# A minibinder against a bacterial cupin domain

The binder covers a surface made largely of β-strands on a bacterial cupin domain. Exposed backbone runs beside small hydrophobic patches, with acidic and basic side chains around them. All structures and effects on binding here are computed, and none has been tested by experiment.

Target sequence: MQTRSFPSVPDGRSPAGAEVRVLVEGETGSMIHSTVAPGQVNRATVHATVSEFWHVLSGEGQIWRRDATGEETTDLVRGVSVDIPVGTAFQYRLATATLVRTC

Starting binder, 84 residues: DVPKYLDVEIYLTDNARIRVKAILSEQYDEDGPFYLVSALFRIEIDGEIRYKYFEAPIPNADDFVDAVLELIKDVIAEVEELLQ

Folding the sequences together gives this model.
Amino acid sequence: MQTRSFPSVPDGRSPAGAEVRVLVEGETGSMIHSTVAPGQVNRATVHATVSEFWHVLSGEGQIWRRDATGEETTDLVRGVSVDIPVGTAFQYRLATATLVRTC
Amino acid sequence: DVPKYLDVEIYLTDNARIRVKAILSEQYDEDGPFYLVSALFRIEIDGEIRYKYFEAPIPNADDFVDAVLELIKDVIAEVEELLQ
Repeated sequence: MQTRSFPSVPDGRSPAGAEVRVLVEGETGSMIHSTVAPGQVNRATVHATVSEFWHVLSGEGQIWRRDATGEETTDLVRGVSVDIPVGTAFQYRLATATLVRTC
Repeated sequence: DVPKYLDVEIYLTDNARIRVKAILSEQYDEDGPFYLVSALFRIEIDGEIRYKYFEAPIPNADDFVDAVLELIKDVIAEVEELLQ
């Protein structure tokens, strides 16, 4: 089992420049913190092998999600949680945001 | 079928090990599908854990394993510098 304090230095960056920090990591999952640069729209993405769960800590934005049964656009604001099941297409944009992802 | 997930552990020394979990995702724009490699490295040296995260596009899914192998080589070199 693992306990980690919030790292002062990011563990990495996304191509869009988001700061990525690993909060905790285990055999079957991880919890990742992202700080997103303002105003970027990421490419639509599908994960073939993982699901994600997102929780918004701060900022404003939107996420679009689509699966075999339909699609939905949801506002991303502090306190909102969304899932991204395996095979779900998603695309998001954030003004300036911090969120936690698990997978 | 090509691999879309890797979980590899490397034992460099009795006191240094590296584990990488990498995934391949599809991305889309006007020109069709692209692929994204996300790789999370867990580096343990003398019981102290640190992480490195990489995320980069690749043009072909068939390049996934080679892309991860290049990242592994880079991380190994970095850890070997730390062990000196």

Substitutions are always in the binder. Each step is compared with the working design, initially the starting sequence.

## The strand edges and their neighbours

Step 1 puts methionine in place of Gln27, glutamate in place of Tyr28 and tyrosine in place of Pro57. Gln27 touches target Arg43 and hydrogen-bonds to Thr45, Tyr28 pairs with the target backbone at Ala44 and touches Val46, and Pro57 grazes target Pro15. Computed binding goes down. Tyr57 settles against Pro15, but the bonds to Thr45 and Ala44 disappear, possibly loosening the strand pairing.

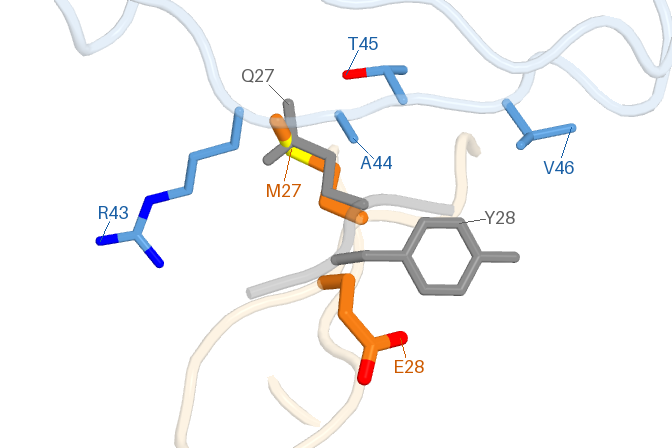
Glutamate in place of Tyr28 and methionine in place of Gln27 near target Arg43 to Val46, with old side chains gray, new ones orange and target residues blue. Here and below, any dashes link polar atoms that lie close in one sampled model; the text goes by what most predictions agree on, which may be fewer bonds.

Step 2 brings leucine in place of Glu26, tyrosine in place of Ile49 and glycine in place of Glu55. Glu26 pairs with target Val46, Ile49 brushes target Gln2, and Glu55 lies against target Ser14 and Pro15. The variant scores far below the working design. Pairing persists and Tyr49 meets Gln2, but glycine gives up most of the Ser14–Pro15 contact and may destabilize its own strand.

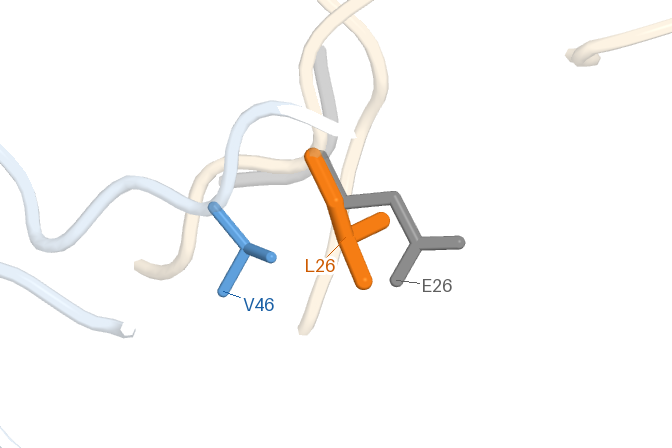
Leucine in place of Glu26, with target Val46.

Step 3 tries asparagine in place of both Arg19, which forms a salt bridge with target Glu27, and Tyr28, which rests on target Ala44 and Val46. The modelled interaction gets weaker. Asn28 keeps only the backbone bond. The bridge vanishes, along with the binder's hydrogen bonds to target residues 25–27, suggesting that this acidic patch has loosened.

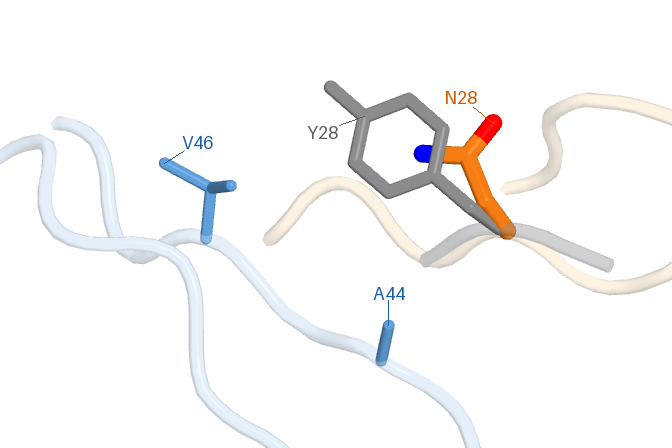
Asparagine in place of Tyr28, with target Ala44 and Val46.

Step 4 introduces histidine in place of Ile23, valine in place of Gln27 and glycine in place of Asp31. Ile23 touches target Val50, Gln27 meets target Arg43 and Thr45, and Asp31 has no lasting contact. This combination comes out ahead in the prediction and becomes the working design. His23 and Val27 still touch Val50 and Arg43, while binder Leu24 gains a backbone bond to target Ala48 and binder Lys4 leans on that alanine. Longer strand pairing may explain the gain, though no single substitution can be credited.

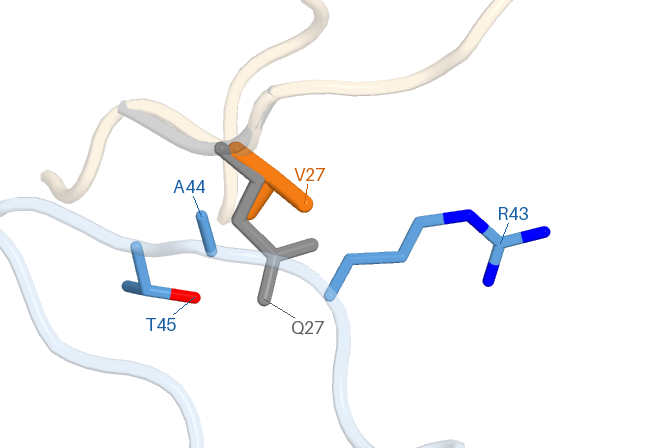
Valine in place of Gln27, with target Arg43, Ala44 and Thr45.

## The acidic patch and the adjoining sheet

Step 5 places tryptophan in place of Tyr5, arginine in place of Lys21 and tyrosine in place of Leu40. Tyr5 touches target Thr49 and Leu40 target Val22, while Lys21 bridges to target Glu25 and bonds to the backbone of Gly26 and Glu27. The design is predicted to bind worse. Arginine preserves those bonds and tryptophan adds Val50, but Tyr40 trades Val22 for target Ile32, and binder Tyr51 loses its bond to Glu25. The ring may fit this site poorly.

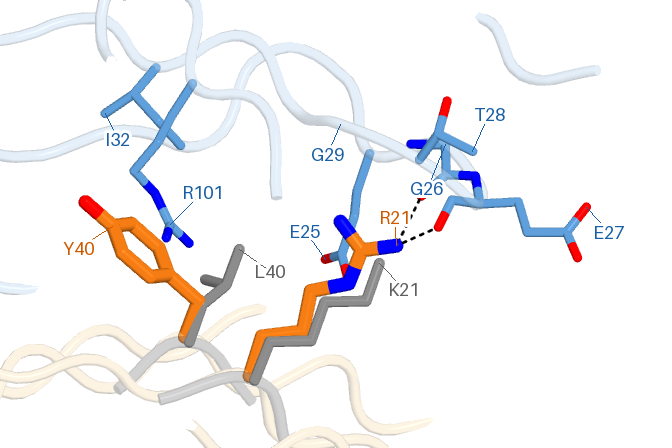
Arginine in place of Lys21 and tyrosine in place of Leu40, with target Glu25, Gly26, Glu27 and Ile32.

Step 6 has glutamate in place of Asp29, the salt-bridge partner of target Arg43, and lysine in place of Tyr53, which pairs with target Asp11 and covers Gly12 and Val20. Computed binding drops sharply. The bridge and pairing survive, but Lys53 exchanges Gly12 for target Ile32. A flat ring probably suits the exposed glycine surface better than a charged chain.

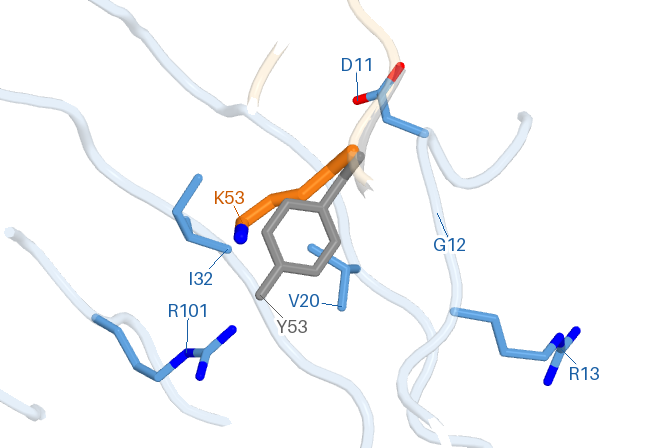
Lysine in place of Tyr53, with target Asp11, Gly12, Val20 and Ile32.

Step 7 uses glutamine in place of Glu26, paired with target Val46, and proline in place of Lys52, which skims target Asp11. The result scores below the working design. Gln26 stays paired, but binder Tyr53 loses its backbone bond to Asp11, and binder Arg19 and Tyr51 lose their bonds to the acidic patch. Proline, lacking an amide hydrogen, likely distorts the strand.

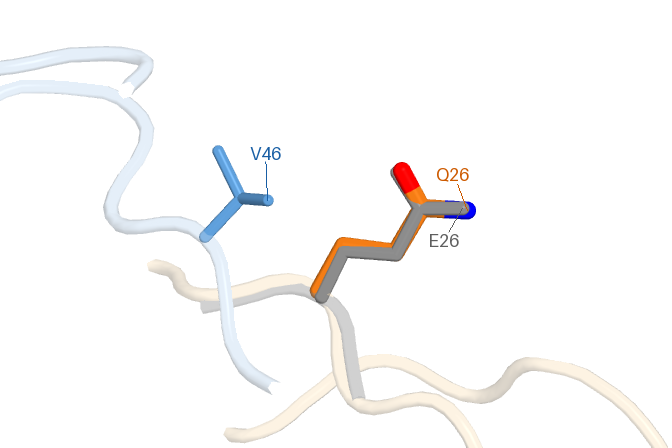
Glutamine in place of Glu26, with target Val46.

Step 8 combines alanine in place of Lys4, phenylalanine in place of Arg19 and leucine in place of Glu26. The old residues meet target Ala48, Glu27 and Val46, respectively. The variant comes out behind in the prediction. Ala4 makes a backbone bond to target Thr49 and Leu26 stays paired, but Phe19 finds no partner. The missing salt bridge is a plausible cost.

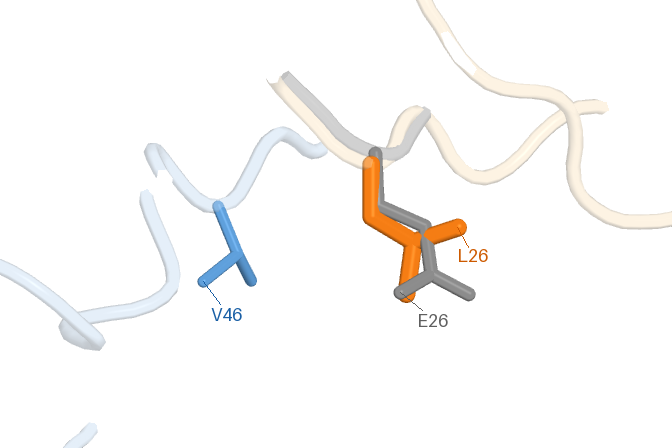
Leucine in place of Glu26, beside target Val46.

Step 9 sets aspartate in place of Lys21, leucine in place of Val27 and valine in place of Leu40, whose target partners include Glu25, Arg43 and Val22, respectively. The modelled interaction gets much weaker. Leu27 adds target Thr45 and Val40 retains Val22, but Asp21 puts negative charge beside Glu25. Binder Arg19 takes over the lysine's bonds and abandons its own bridge. Repulsion is the likely problem.

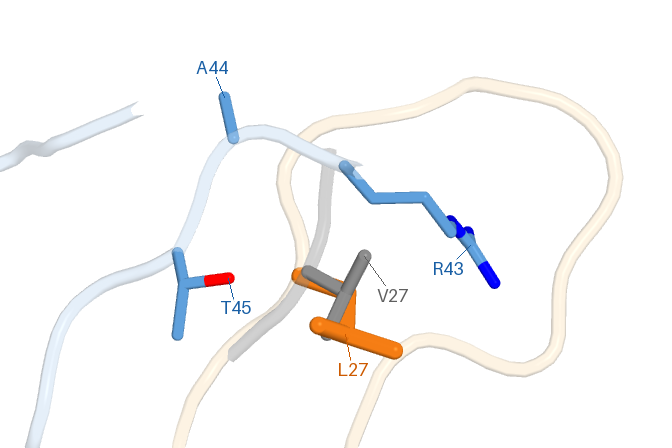
Leucine in place of Val27, with target Arg43, Ala44 and Thr45.

## The rim of the interface

Step 10 tests lysine in place of Tyr5, which touches target Thr49, and glutamate in place of Tyr28, which lies on target Ala44 and Val46. Computed binding is about unchanged, and the working design stays. Lys5 still reaches Thr49, and Glu28 loses Val46 but, unlike in step 1, keeps its backbone bond to Ala44. Neither ring appears essential.

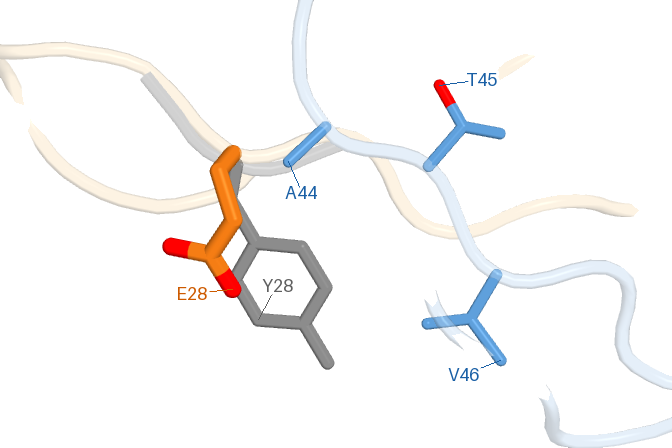
Glutamate in place of Tyr28, with target Ala44, Thr45 and Val46.

Step 11 takes leucine in place of Lys4, alanine in place of Val27 and leucine in place of Glu55. The originals touch target Ala48, Arg43 and the Ser14–Pro15 pair, respectively. Predicted binding declines. Leu4 holds Ala48, but Ala27 no longer reaches Arg43 and Leu55 keeps only Pro15. Thinner coverage may account for the loss.

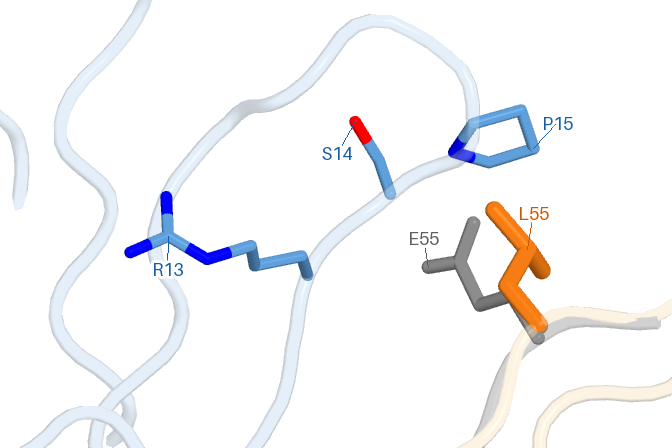
Leucine in place of Glu55, with target Arg13, Ser14 and Pro15.

## The Val22 patch and the surrounding strands

Step 12 puts asparagine in place of Glu26, paired with target Val46, and phenylalanine in place of both Leu40 and Tyr51. Both touch target Val22, and Tyr51 also hydrogen-bonds to target Gln2 and Glu25. The variant scores below the working design. Pairing holds and Phe40 adds target Ile32. Phe51 keeps the ring contacts but has no hydroxyl for those bonds, a probable cost.

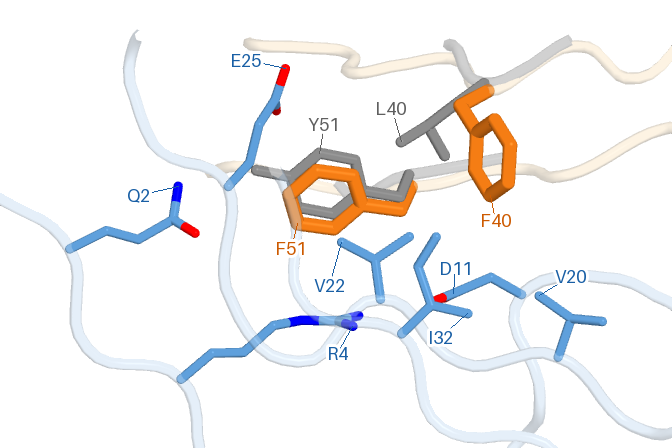
Phenylalanine in place of Tyr51 and Leu40, with target Gln2, Val22, Glu25 and Ile32.

Step 13 brings tyrosine in place of Lys21 and tryptophan in place of both His23 and Tyr53. Lys21 bridges to target Glu25, His23 touches target Val50, and Tyr53 covers target Gly12 and Val20. The design is predicted to bind much worse. Trp23 retains Val50, but Tyr21 reduces the bridge to a hydrogen bond, binder Arg19 loses its bridge too, and Trp53 leaves Gly12 for Ile32. Lost charge pairing and extra bulk could both contribute.

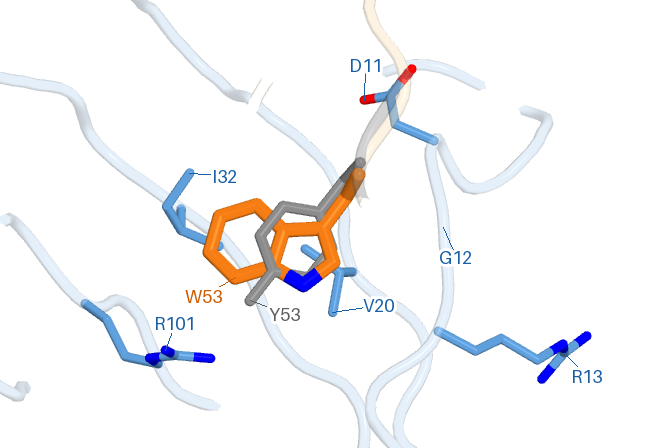
Tryptophan in place of Tyr53, with target Asp11, Gly12, Val20 and Ile32.

Step 14 tries glutamine in place of Phe34 and valine in place of Arg42, which here only graze target Arg43 and Glu25, respectively. Computed binding goes down. Gln34 hydrogen-bonds to Arg43 and Val42 touches Glu25, yet binder Lys21 and Tyr51 lose hydrogen bonds at the acidic patch. The arginine's charge may support that network.

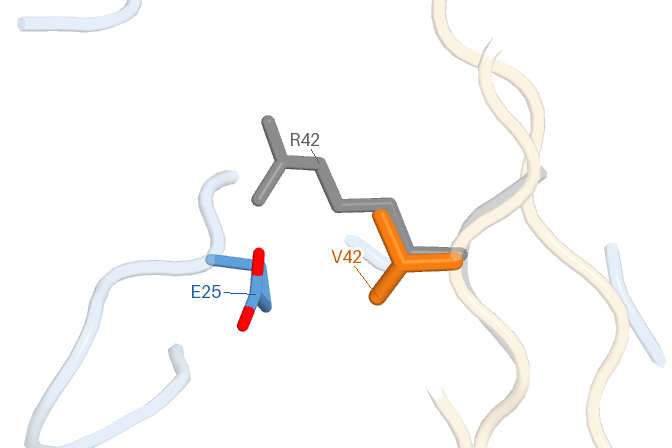
Valine in place of Arg42, with target Glu25.

Step 15 pairs tryptophan in place of Tyr5, next to target Thr49, with phenylalanine in place of Leu40, next to target Val22. It comes out behind in the prediction. As in step 5, tryptophan adds Val50, the ring at 40 shifts to Ile32, and binder Tyr51 releases Glu25. Leucine seems the better fit, though the two substitutions are not separated.

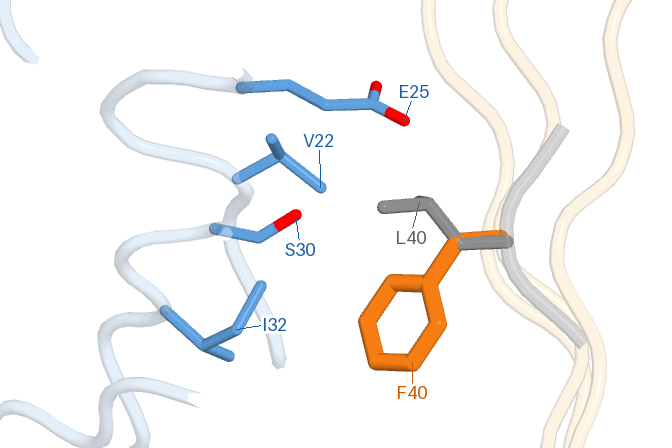
Phenylalanine in place of Leu40, with target Val22, Glu25 and Ile32.

Step 16 has valine in place of His23, against target Val50, and tyrosine in place of Glu26, paired with target Val46. The modelled interaction weakens greatly. Val23 scarcely reaches Val50, while Tyr26 stays paired and adds side-chain contact with target Val46 and Ala48. The contacts do not explain so large a drop.

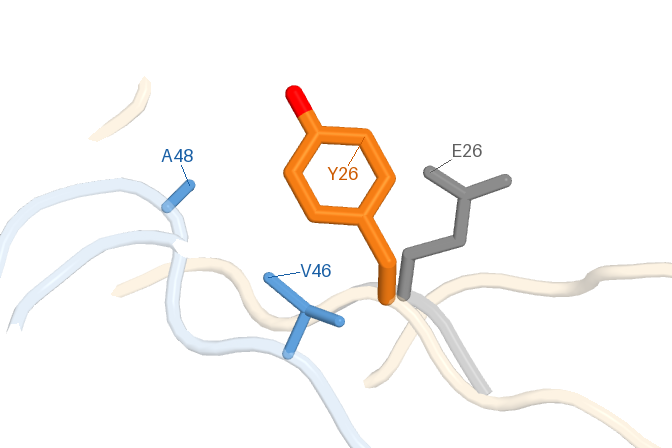
Tyrosine in place of Glu26, with target Val46 and Ala48.

Step 17 introduces leucine in place of His23, asparagine in place of Leu40 and tyrosine in place of Glu55, which touch target Val50, Val22 and Ser14–Pro15, respectively. The variant scores far below the working design. Leu23 keeps Val50, and Tyr55 adds target Arg13 and a hydrogen bond to Arg101. Asn40, however, leaves Val22 and bonds to Glu25, which binder Tyr51 loses. A polar group probably suits this hydrophobic spot poorly.

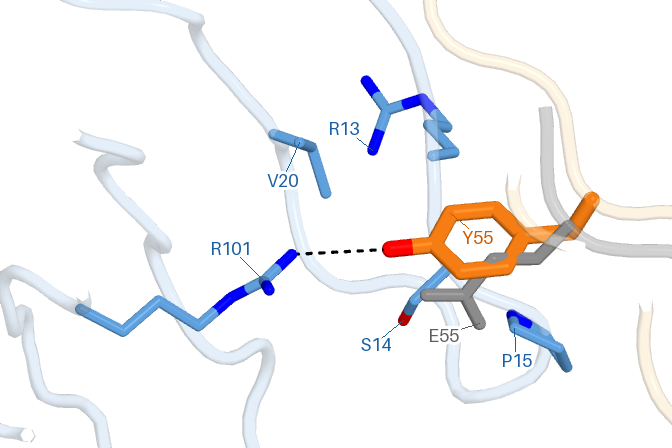
Tyrosine in place of Glu55, with target Arg13, Ser14, Pro15 and Arg101.

## Around target Arg43

Step 18 uses isoleucine in place of Pro33 and aspartate in place of Pro57, neither of which holds a contact in the working design. Computed binding goes up, and both substitutions are kept. Ile33 stays clear of the target, Asp57 forms a salt bridge with target Arg43, and binder Val27 gains target Thr45. The added charge pair is a likely reason, though removing prolines may also help the strands.

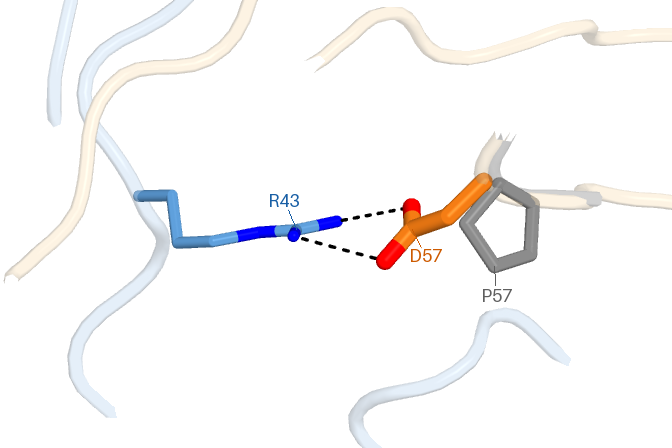
Aspartate in place of Pro57, with target Arg43.

## The whole interface

The best design carries His23, Val27 and Gly31 from step 4, with Ile33 and Asp57 from step 18. It is predicted to bind far better than the start, and its modelled interface is confident.

Final binder: DVPKYLDVEIYLTDNARIRVKAHLSEVYDEGGIFYLVSALFRIEIDGEIRYKYFEADIPNADDFVDAVLELIKDVIAEVEELLQ

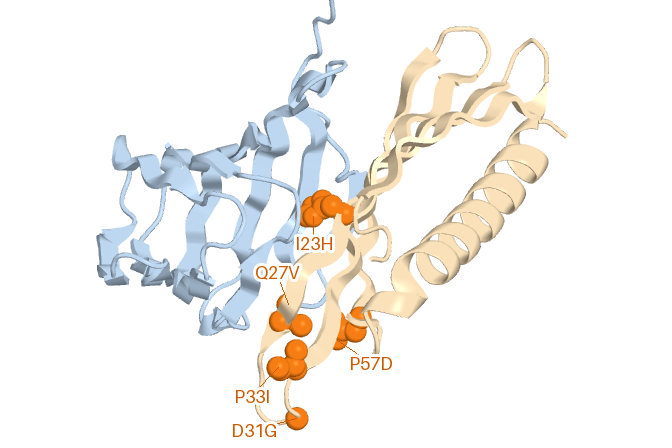
The final complex, with the target pale blue, the binder pale orange and side chains that differ from the start as orange spheres.

The predictions favor intact backbone pairing, with binder residues 24, 26 and 28 against target Ala48, Val46 and Ala44, and binder 53 against target Asp11. They also favor complementary charge: binder Arg19, Lys21 and Arg42 at target Glu25 and Glu27, and binder Asp29 and Asp57 at target Arg43.

Between these, the preferred binder side chains are a medium-sized aliphatic leucine at 40 on target Val22, tyrosine at 51 for its ring and hydroxyl, tyrosine at 53 over target Val20, and valine at 27 against target Arg43. Every variant replacing binder His23, Glu26 or Glu55 falls behind in the prediction, although always with other substitutions present. Binder positions 5 and 28 appear more tolerant.

The models argue against an acid at binder position 21, proline at 52, rings or polar groups at 40, and added bulk that gains contact at the expense of existing hydrogen bonds and salt bridges.